Scientist: The target is a bacterial DUF1016 N-terminal domain-containing protein, possibly just one domain of it, and the binder is a nanobody.

Target: MKKDDITALYTPDFIQEIKRIVTNARQKAYAAINSAMVEAYWQMGKRIVEQEQQGKDRADYGSQLLKSLSKELTAEFGKGFPVNSLYYFRQFYLAFPEKLPTAWGILTCHITSVC

Starting nanobody: QVQLVETGGGLVQAGGSLRLSCVASGGTDRIFITGWFRQAPGKERDFVAGIFLYMPLIYYQDSVKGRFTISRDNAKNTVYLQMNSLKPEDTAVYYCKAGSDPKDDPFRVYTVWGRGTLVTVSS

A model of the two together, with the target as the first chain:
């Protein structure tokens, strides 16, 4: 059956509006996931740096920390946490220690004032 | 030592567009991240957008998503912020910031700020 025969029930505008709703929802979901992962990477970097301070007096502690952490995360979550990525999460936090504009995380706390 | 210069600020009516440029010079091969921040009068400097140079990752503050686009031209050592659909609340001094690491001490990070460029959005 041709698409034109179906449009007797509705116009092409209806189909395009439904497609737009689906496309917009998918784009929002992707953007939300990306924002959450950037926040996670910054927080991981922050925690890695804090952990390094506890082992600062030991040679190679930072390097050994990243290798061990990469092994643990790979075992739990699979590929995606090679040492080089963890290094750049650390570098991310050190470069931008100012509050990330994680607007929904920060605003949620400040808005309620009853954290 | 890396230096950053912002250009492209100015006065624009609400709904208008501006493109900011952040031109880097000196030691630019070690820059791994560049970000845009803004400071409205009486407010603290706030993150706007960031771009990683060694990972395919771009991040925006929620209030600018869909309106602002960060991009880069490595040949020109320039990071851009395209600002569309501007609102009066976007009025601020816009600063770029870069993070770089020295080759001989990769656990060290150097950062540098630009001087800032004023963006004024009138209603």
């Amino acid at each position: 059956m041709k698409k034109d025969d179906i449009t007797a029930l509705y116009t092409p505008d209806f189909i395009q509006e439904i497609k737009r709703i689906v496309t917009n929802a998918r784009q929002k979901a992707y953007a939300a996931i990306n924002s959450a992962m950037v926040e996670a990477y910054w927080q991981m970097g922050k925690r890695i740096v804090e952990q390094e301070q506890q082992g600062k007096d030991r040679a190679d502690y930072g390097s050994q920390l990243l290798k061990s952490l990469s092994k643990e995360l790979t075992a739990e979550f699979g590929k995606g946490f090679p040492v080089n990525s963890l290094y750049y999460f650390r570098q991310f936090y050190l470069a931008f220690p100012e509050k990330l504009p994680t607007a929904w995380g920060i605003l949620t706390c400040h808005i309620t004032s009853v954290c | 030592q890396v230096q950053l210069v912002e250009t492209g600020g100015g006065l624009v009516q609400a709904g208008g567009s501006l493109r900011l440029s952040c031109v880097a010079s000196g030691g630019t091969d070690r820059i791994f991240i560049t970000g845009w921040f803004r400071q409205a009068p009486g407010k603290e400097r706030d993150f706007v957008a960031g771009i990683f140079l060694y990972m395919p990752l771009i991040y925006y503050q929620d209030s600018v998503k869909g309106r602002f686009t960060i991009s880069r031209d490595n040949a020109k050592n320039t990071v851009y912020l395209q600002m569309n659909s501007l609102k009066p609340e976007d009025t601020a001094v816009y600063y770029c910031k870069a993070g770089s690491d020295p080759k001989d001490d990769p656990f060290r990070v150097y950062t540098v700020w630009g001087r800032g460029t004023l963006v004024t959005v009138s209603s």

Where is the site?

Colleague: On a mostly helical surface, around the target's V38, Y41 and Y87 to F96. Numbering is sequential along each chain, with no antibody scheme. All structures and binding effects here are predicted rather than measured.

Scientist: Does R108I, in the binder's CDR3, weaken the interaction?

Colleague: Yes, it is predicted to. Either side chain only grazes the target's Q91, but neighbouring P106 and F107 lose their original backbone hydrogen bonds, so the cost may come from a disturbed loop.

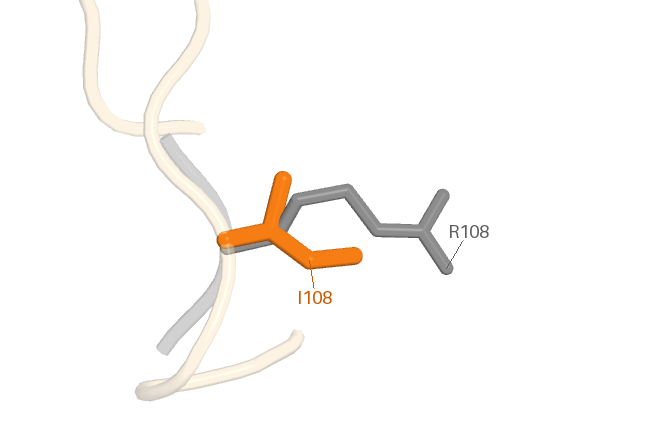
R108I, with no target residue near enough to draw; close-ups show old side chains gray, new ones orange and target residues blue. The close-ups each come from a single predicted structure, whose polar contacts are dashed; the text follows the consensus of the predictions, so the two can differ.

Scientist: Say we put D101G and P106M into CDR3. Gain, loss or no real change?

Colleague: A large predicted loss. D101 and the P106 backbone had hydrogen-bonded to the target's Y87, and the variant has no reliable placement. Adding glycine while removing proline may loosen the loop.

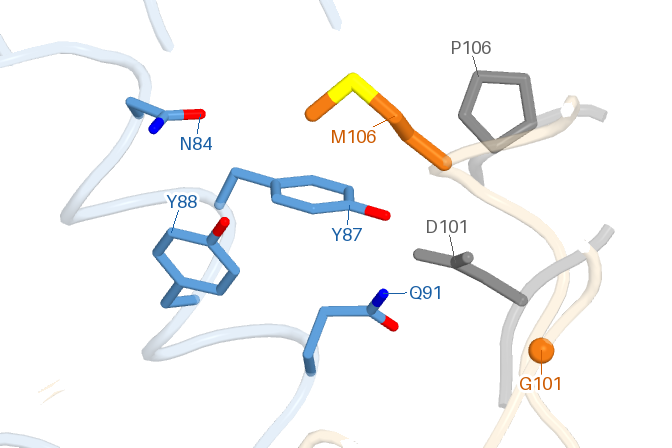
P106M and D101G beside target N84, Y87, Y88 and Q91.

Scientist: Would binding be better or worse after T111V, also in CDR3?

Colleague: Neither, it should be similar. Threonine and valine are nearly the same shape, and both rest against the target's A95. We keep the starting design.

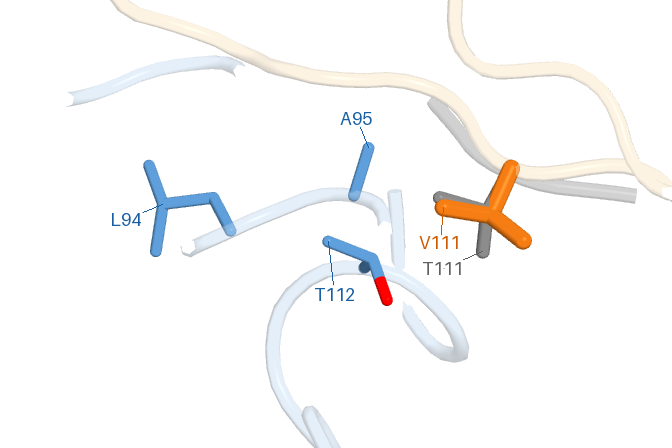
T111V beside target L94, A95 and T112.

Scientist: I need something at least as good as the running best. Does F32H in CDR1 with F107T in CDR3 clear that bar?

Colleague: No, it is predicted to fall short. H32 keeps the target's Y88 and Q91 but loses A95. T107 retains the backbone hydrogen bond to R90 but gives up packing on G62, L66 and R90. Both mutations shed nonpolar surface, so either could be responsible.

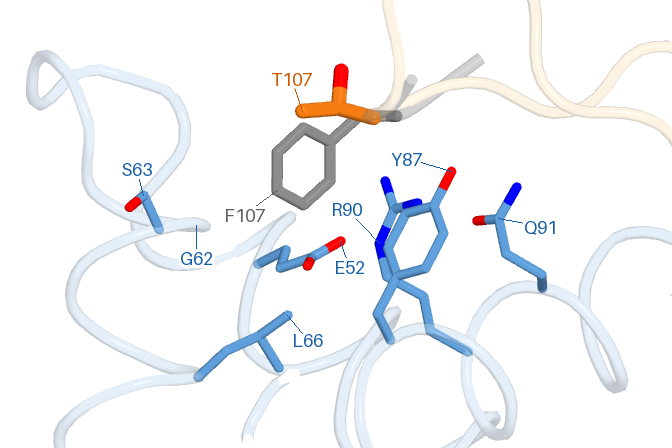
F107T beside target E52, G62, S63, L66, Y87, R90 and Q91.

Scientist: Do I33E, L57E and T111I, one in each CDR, weaken binding?

Colleague: Yes, severely in the prediction, which finds no convincing pose. I33 lay against the target's F92 and F96, L57 against V38 and Y41, and T111 against A95. Burying glutamates in such greasy surroundings is probably costly, though no mutation is isolated.

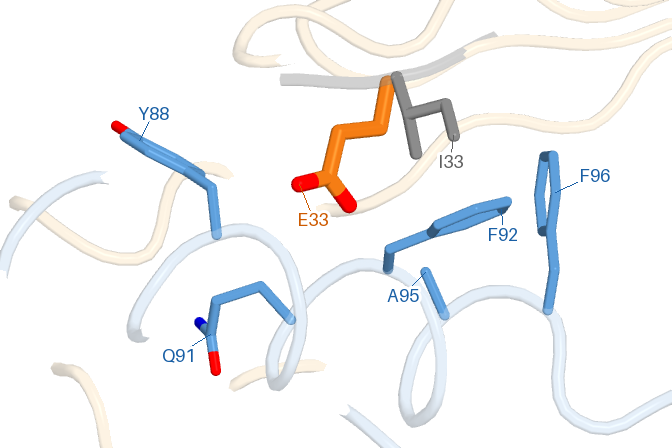
I33E, laid onto the earlier design's pose, beside target Y88, Q91, F92, A95 and F96.

Scientist: Suppose we introduce L57V and Y59W in CDR2, plus P106T. Gain or loss?

Colleague: No real change is predicted, although the pose shifts. W59 trades the target's S35 for F92 and F96, while V57 hardly reaches V38 and T106 holds no lasting contact. Gains and losses may cancel.

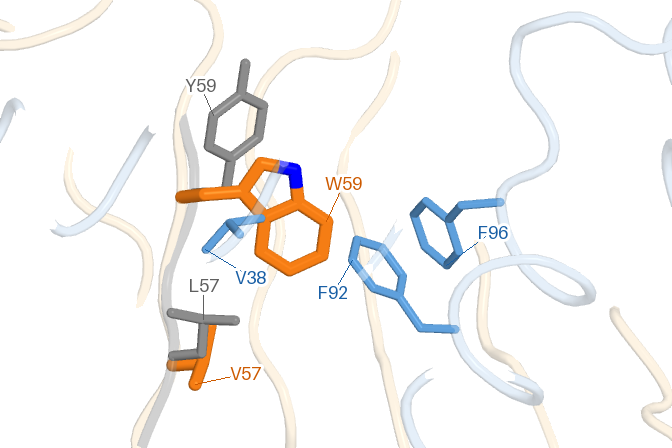
Y59W and L57V, with the old binder laid onto the new pose, beside target V38, F92 and F96.

Scientist: Better or worse after L57Q with F107W?

Colleague: Better, by prediction, and this becomes the running best. The larger W107 keeps phenylalanine's contacts and adds the target's S63. Q57 lies against N34 and V38, and the binder's M55 now meets Y41. Broader packing may help, but the credit can't be divided.

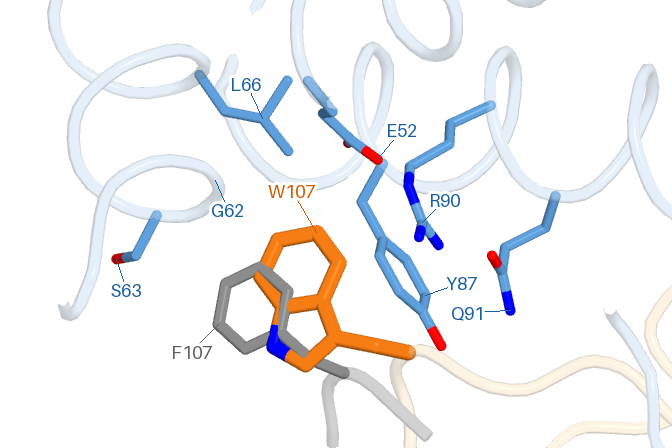
F107W beside target E52, G62, S63, L66, Y87, R90 and Q91.

Scientist: Does adding Y59F at least match that design?

Colleague: Yes, it is predicted to surpass it, so we carry it forward. Without the hydroxyl, the ring touches the target's F92 as well as V38, and the binder's Q57 gains a hydrogen bond to Y41. A plain hydrocarbon ring seems to suit this nonpolar patch.

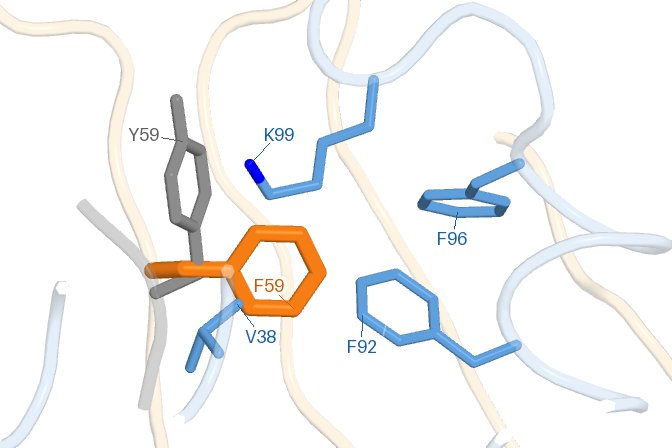
Y59F beside target V38, F92, F96 and K99.

Scientist: Does D101K weaken the interaction?

Colleague: No, the predicted interaction is essentially unaffected. The hydrogen bond moves from the target's Y87 to Y88, and charge seems to matter little here. The running best stays.

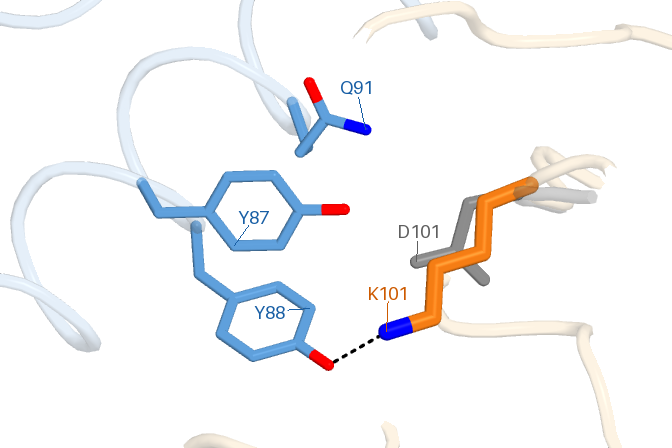
D101K beside target Y87, Y88 and Q91.

Scientist: Say we make F52H and F59E in CDR2. Gain, loss or neither?

Colleague: A large computed loss. H52 still touches the target's F92, but E59 leaves it, forming a salt bridge with K99 while sitting near the like-charged E39. The binder's Q57 also loses its hydrogen bond to Y41. The salt bridge apparently cannot make up for all that.

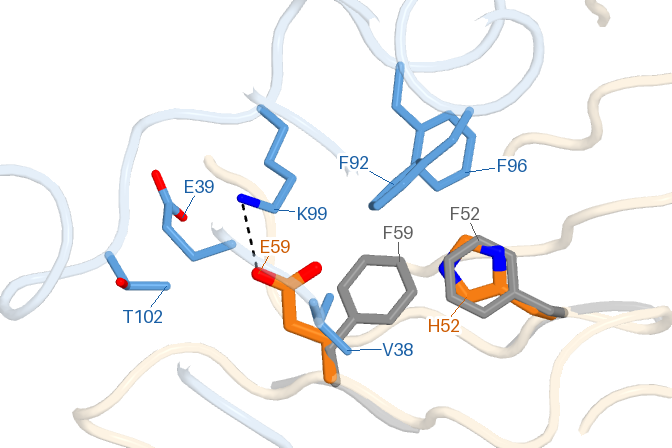
F59E and F52H beside target V38, E39, F92, F96, K99 and T102.

Scientist: Would F32W, M55F and T111V together bind better or worse?

Colleague: Better, the prediction says, making this the running best. W32 adds the target's F92, and F55 in CDR2 adds S85 to methionine's Y41, Y88 and F89. V111 stays on A95. T111V alone made little difference earlier, which points toward the new rings.

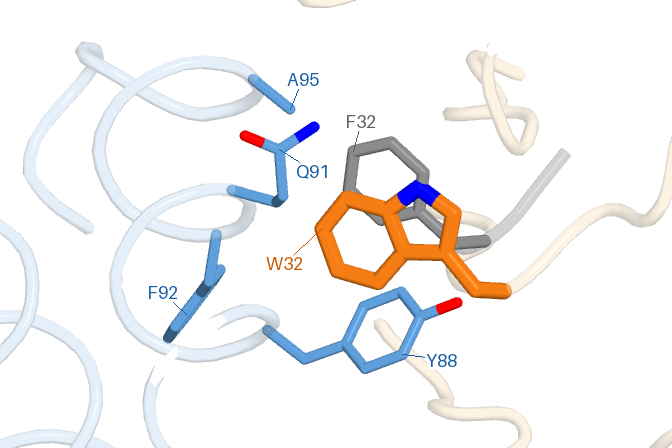
F32W beside target Y88, Q91, F92 and A95.

Scientist: Does a variant with W32Y, F55I and W107E meet that standard?

Colleague: No, it is predicted to fall far short. The pose shifts, Y32 loses the target's A95, and I55 leaves the aromatic cluster for V38. E107 merely brushes S63 and Y87. Losing the rings at 55 and 107 is a plausible cause.

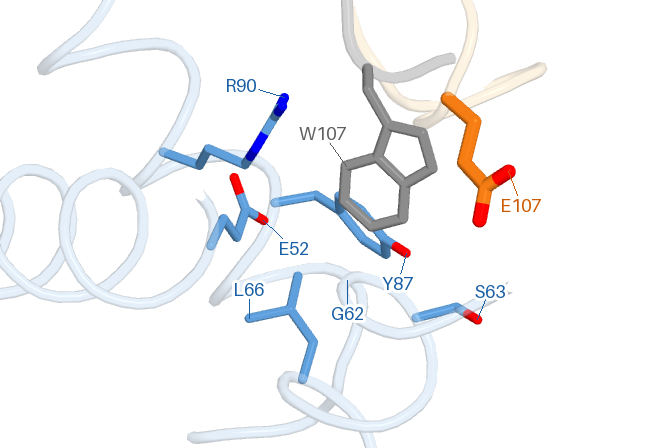
W107E beside target E52, G62, S63, L66, Y87 and R90.

Scientist: Does W32F alone weaken the running best?

Colleague: No, predicted binding is about the same. F32 loses the target's F92 but keeps Y88, Q91 and A95 in a shifted pose. W32 stays, though this suggests F55 mattered most in the earlier gain.

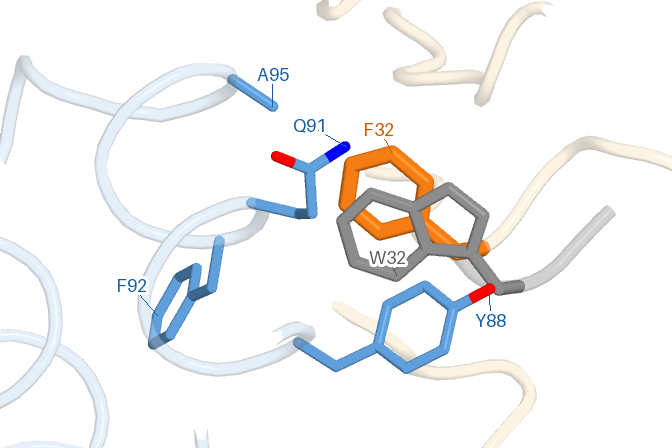
W32F beside target Y88, Q91, F92 and A95.

Scientist: Say we try D101K on this background. Gain or loss?

Colleague: No real change is expected. Lysine gives up the hydrogen bond to the target's Y88 and leans on Y87, so that bond looks dispensable. We keep D101.

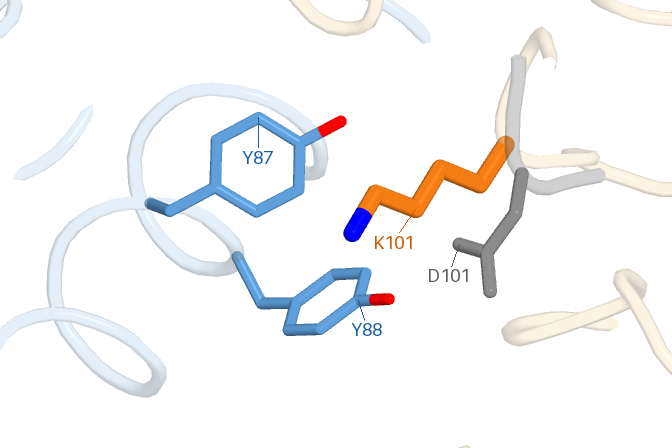
D101K beside target Y87 and Y88.

Scientist: Better or worse after F55M, Q57L and D101L?

Colleague: Worse, going by the prediction. M55 makes no stable contact, and L57 loses the target's N34, M37 and the hydrogen bond to Y41. L101 rests on Y88. Since 101 tolerated lysine, the CDR2 reversions are the likelier cause.

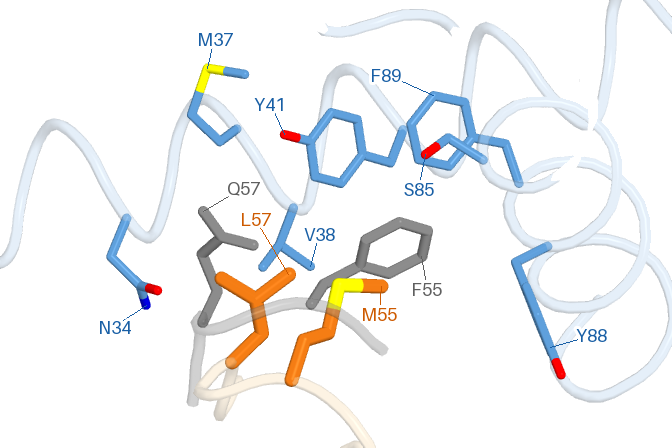
Q57L and F55M beside target N34, M37, V38, Y41, S85, Y88 and F89.

Scientist: Does I33M with Y54M, in CDR2, hold level with the running best?

Colleague: No, it comes out far below in predicted binding. M33 loses the target's F92, which M54 picks up alongside Y88, and the pose shifts. Flexible methionines may position the loops less well, but the contacts don't explain so large a drop.

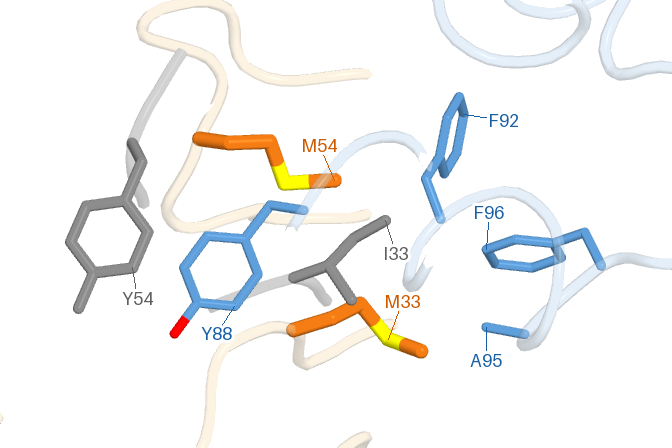
Y54M and I33M beside target Y88, F92, A95 and F96.

Scientist: Does F59Y weaken the interaction?

Colleague: Yes, it is predicted to. Tyrosine keeps the target's V38 but trades F92 for K99, and the binder's W32 loses A95. As before, the hydroxyl seems to keep the ring off F92.

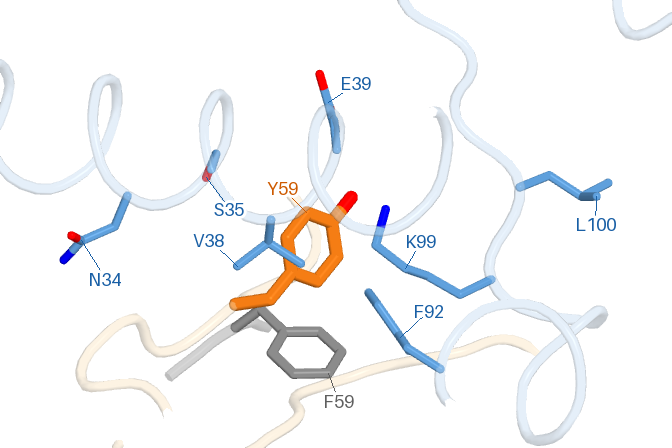
F59Y beside target N34, S35, V38, E39, F92, K99 and L100.

Scientist: Which design comes out on top?

Colleague: The one from step 11, carrying F32W, M55F, L57Q, Y59F, F107W and T111V. It is predicted to bind far better than the start, with a confidently modelled interface.

Final nanobody: QVQLVETGGGLVQAGGSLRLSCVASGGTDRIWITGWFRQAPGKERDFVAGIFLYFPQIFYQDSVKGRFTISRDNAKNTVYLQMNSLKPEDTAVYYCKAGSDPKDDPWRVYVVWGRGTLVTVSS

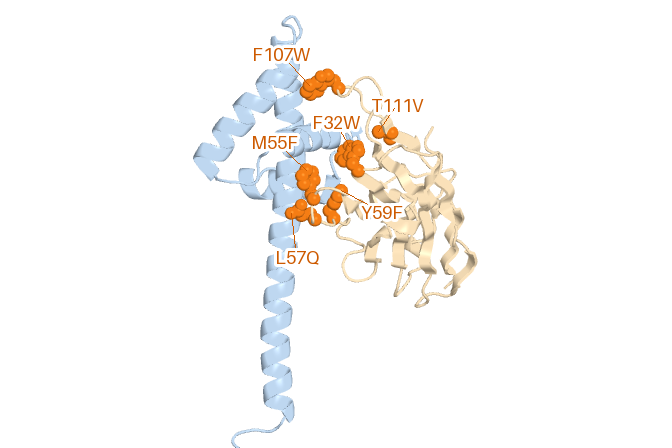
The final complex, with the target pale blue, the binder pale orange and side chains that differ from the start as orange spheres.

Scientist: So what does this target want from a binder?

Colleague: The predictions favor aromatic packing. The clearest case is phenylalanine over tyrosine at binder position 59, against the target's V38 and F92. From combined mutations, they also favor F55 among the target's Y41, Y88 and F89, Q57 hydrogen-bonding to Y41, and W107 against L66 and R90. Position 32 takes tryptophan or phenylalanine, 101 aspartate or lysine, and 111 threonine or valine.

They favor keeping the binder's I33, F52, Y54 and R108, and avoiding glutamate at 33, 57, 59 and 107 or the D101G and P106M pair. Apart from R108, those cautions all rest on mutations made together.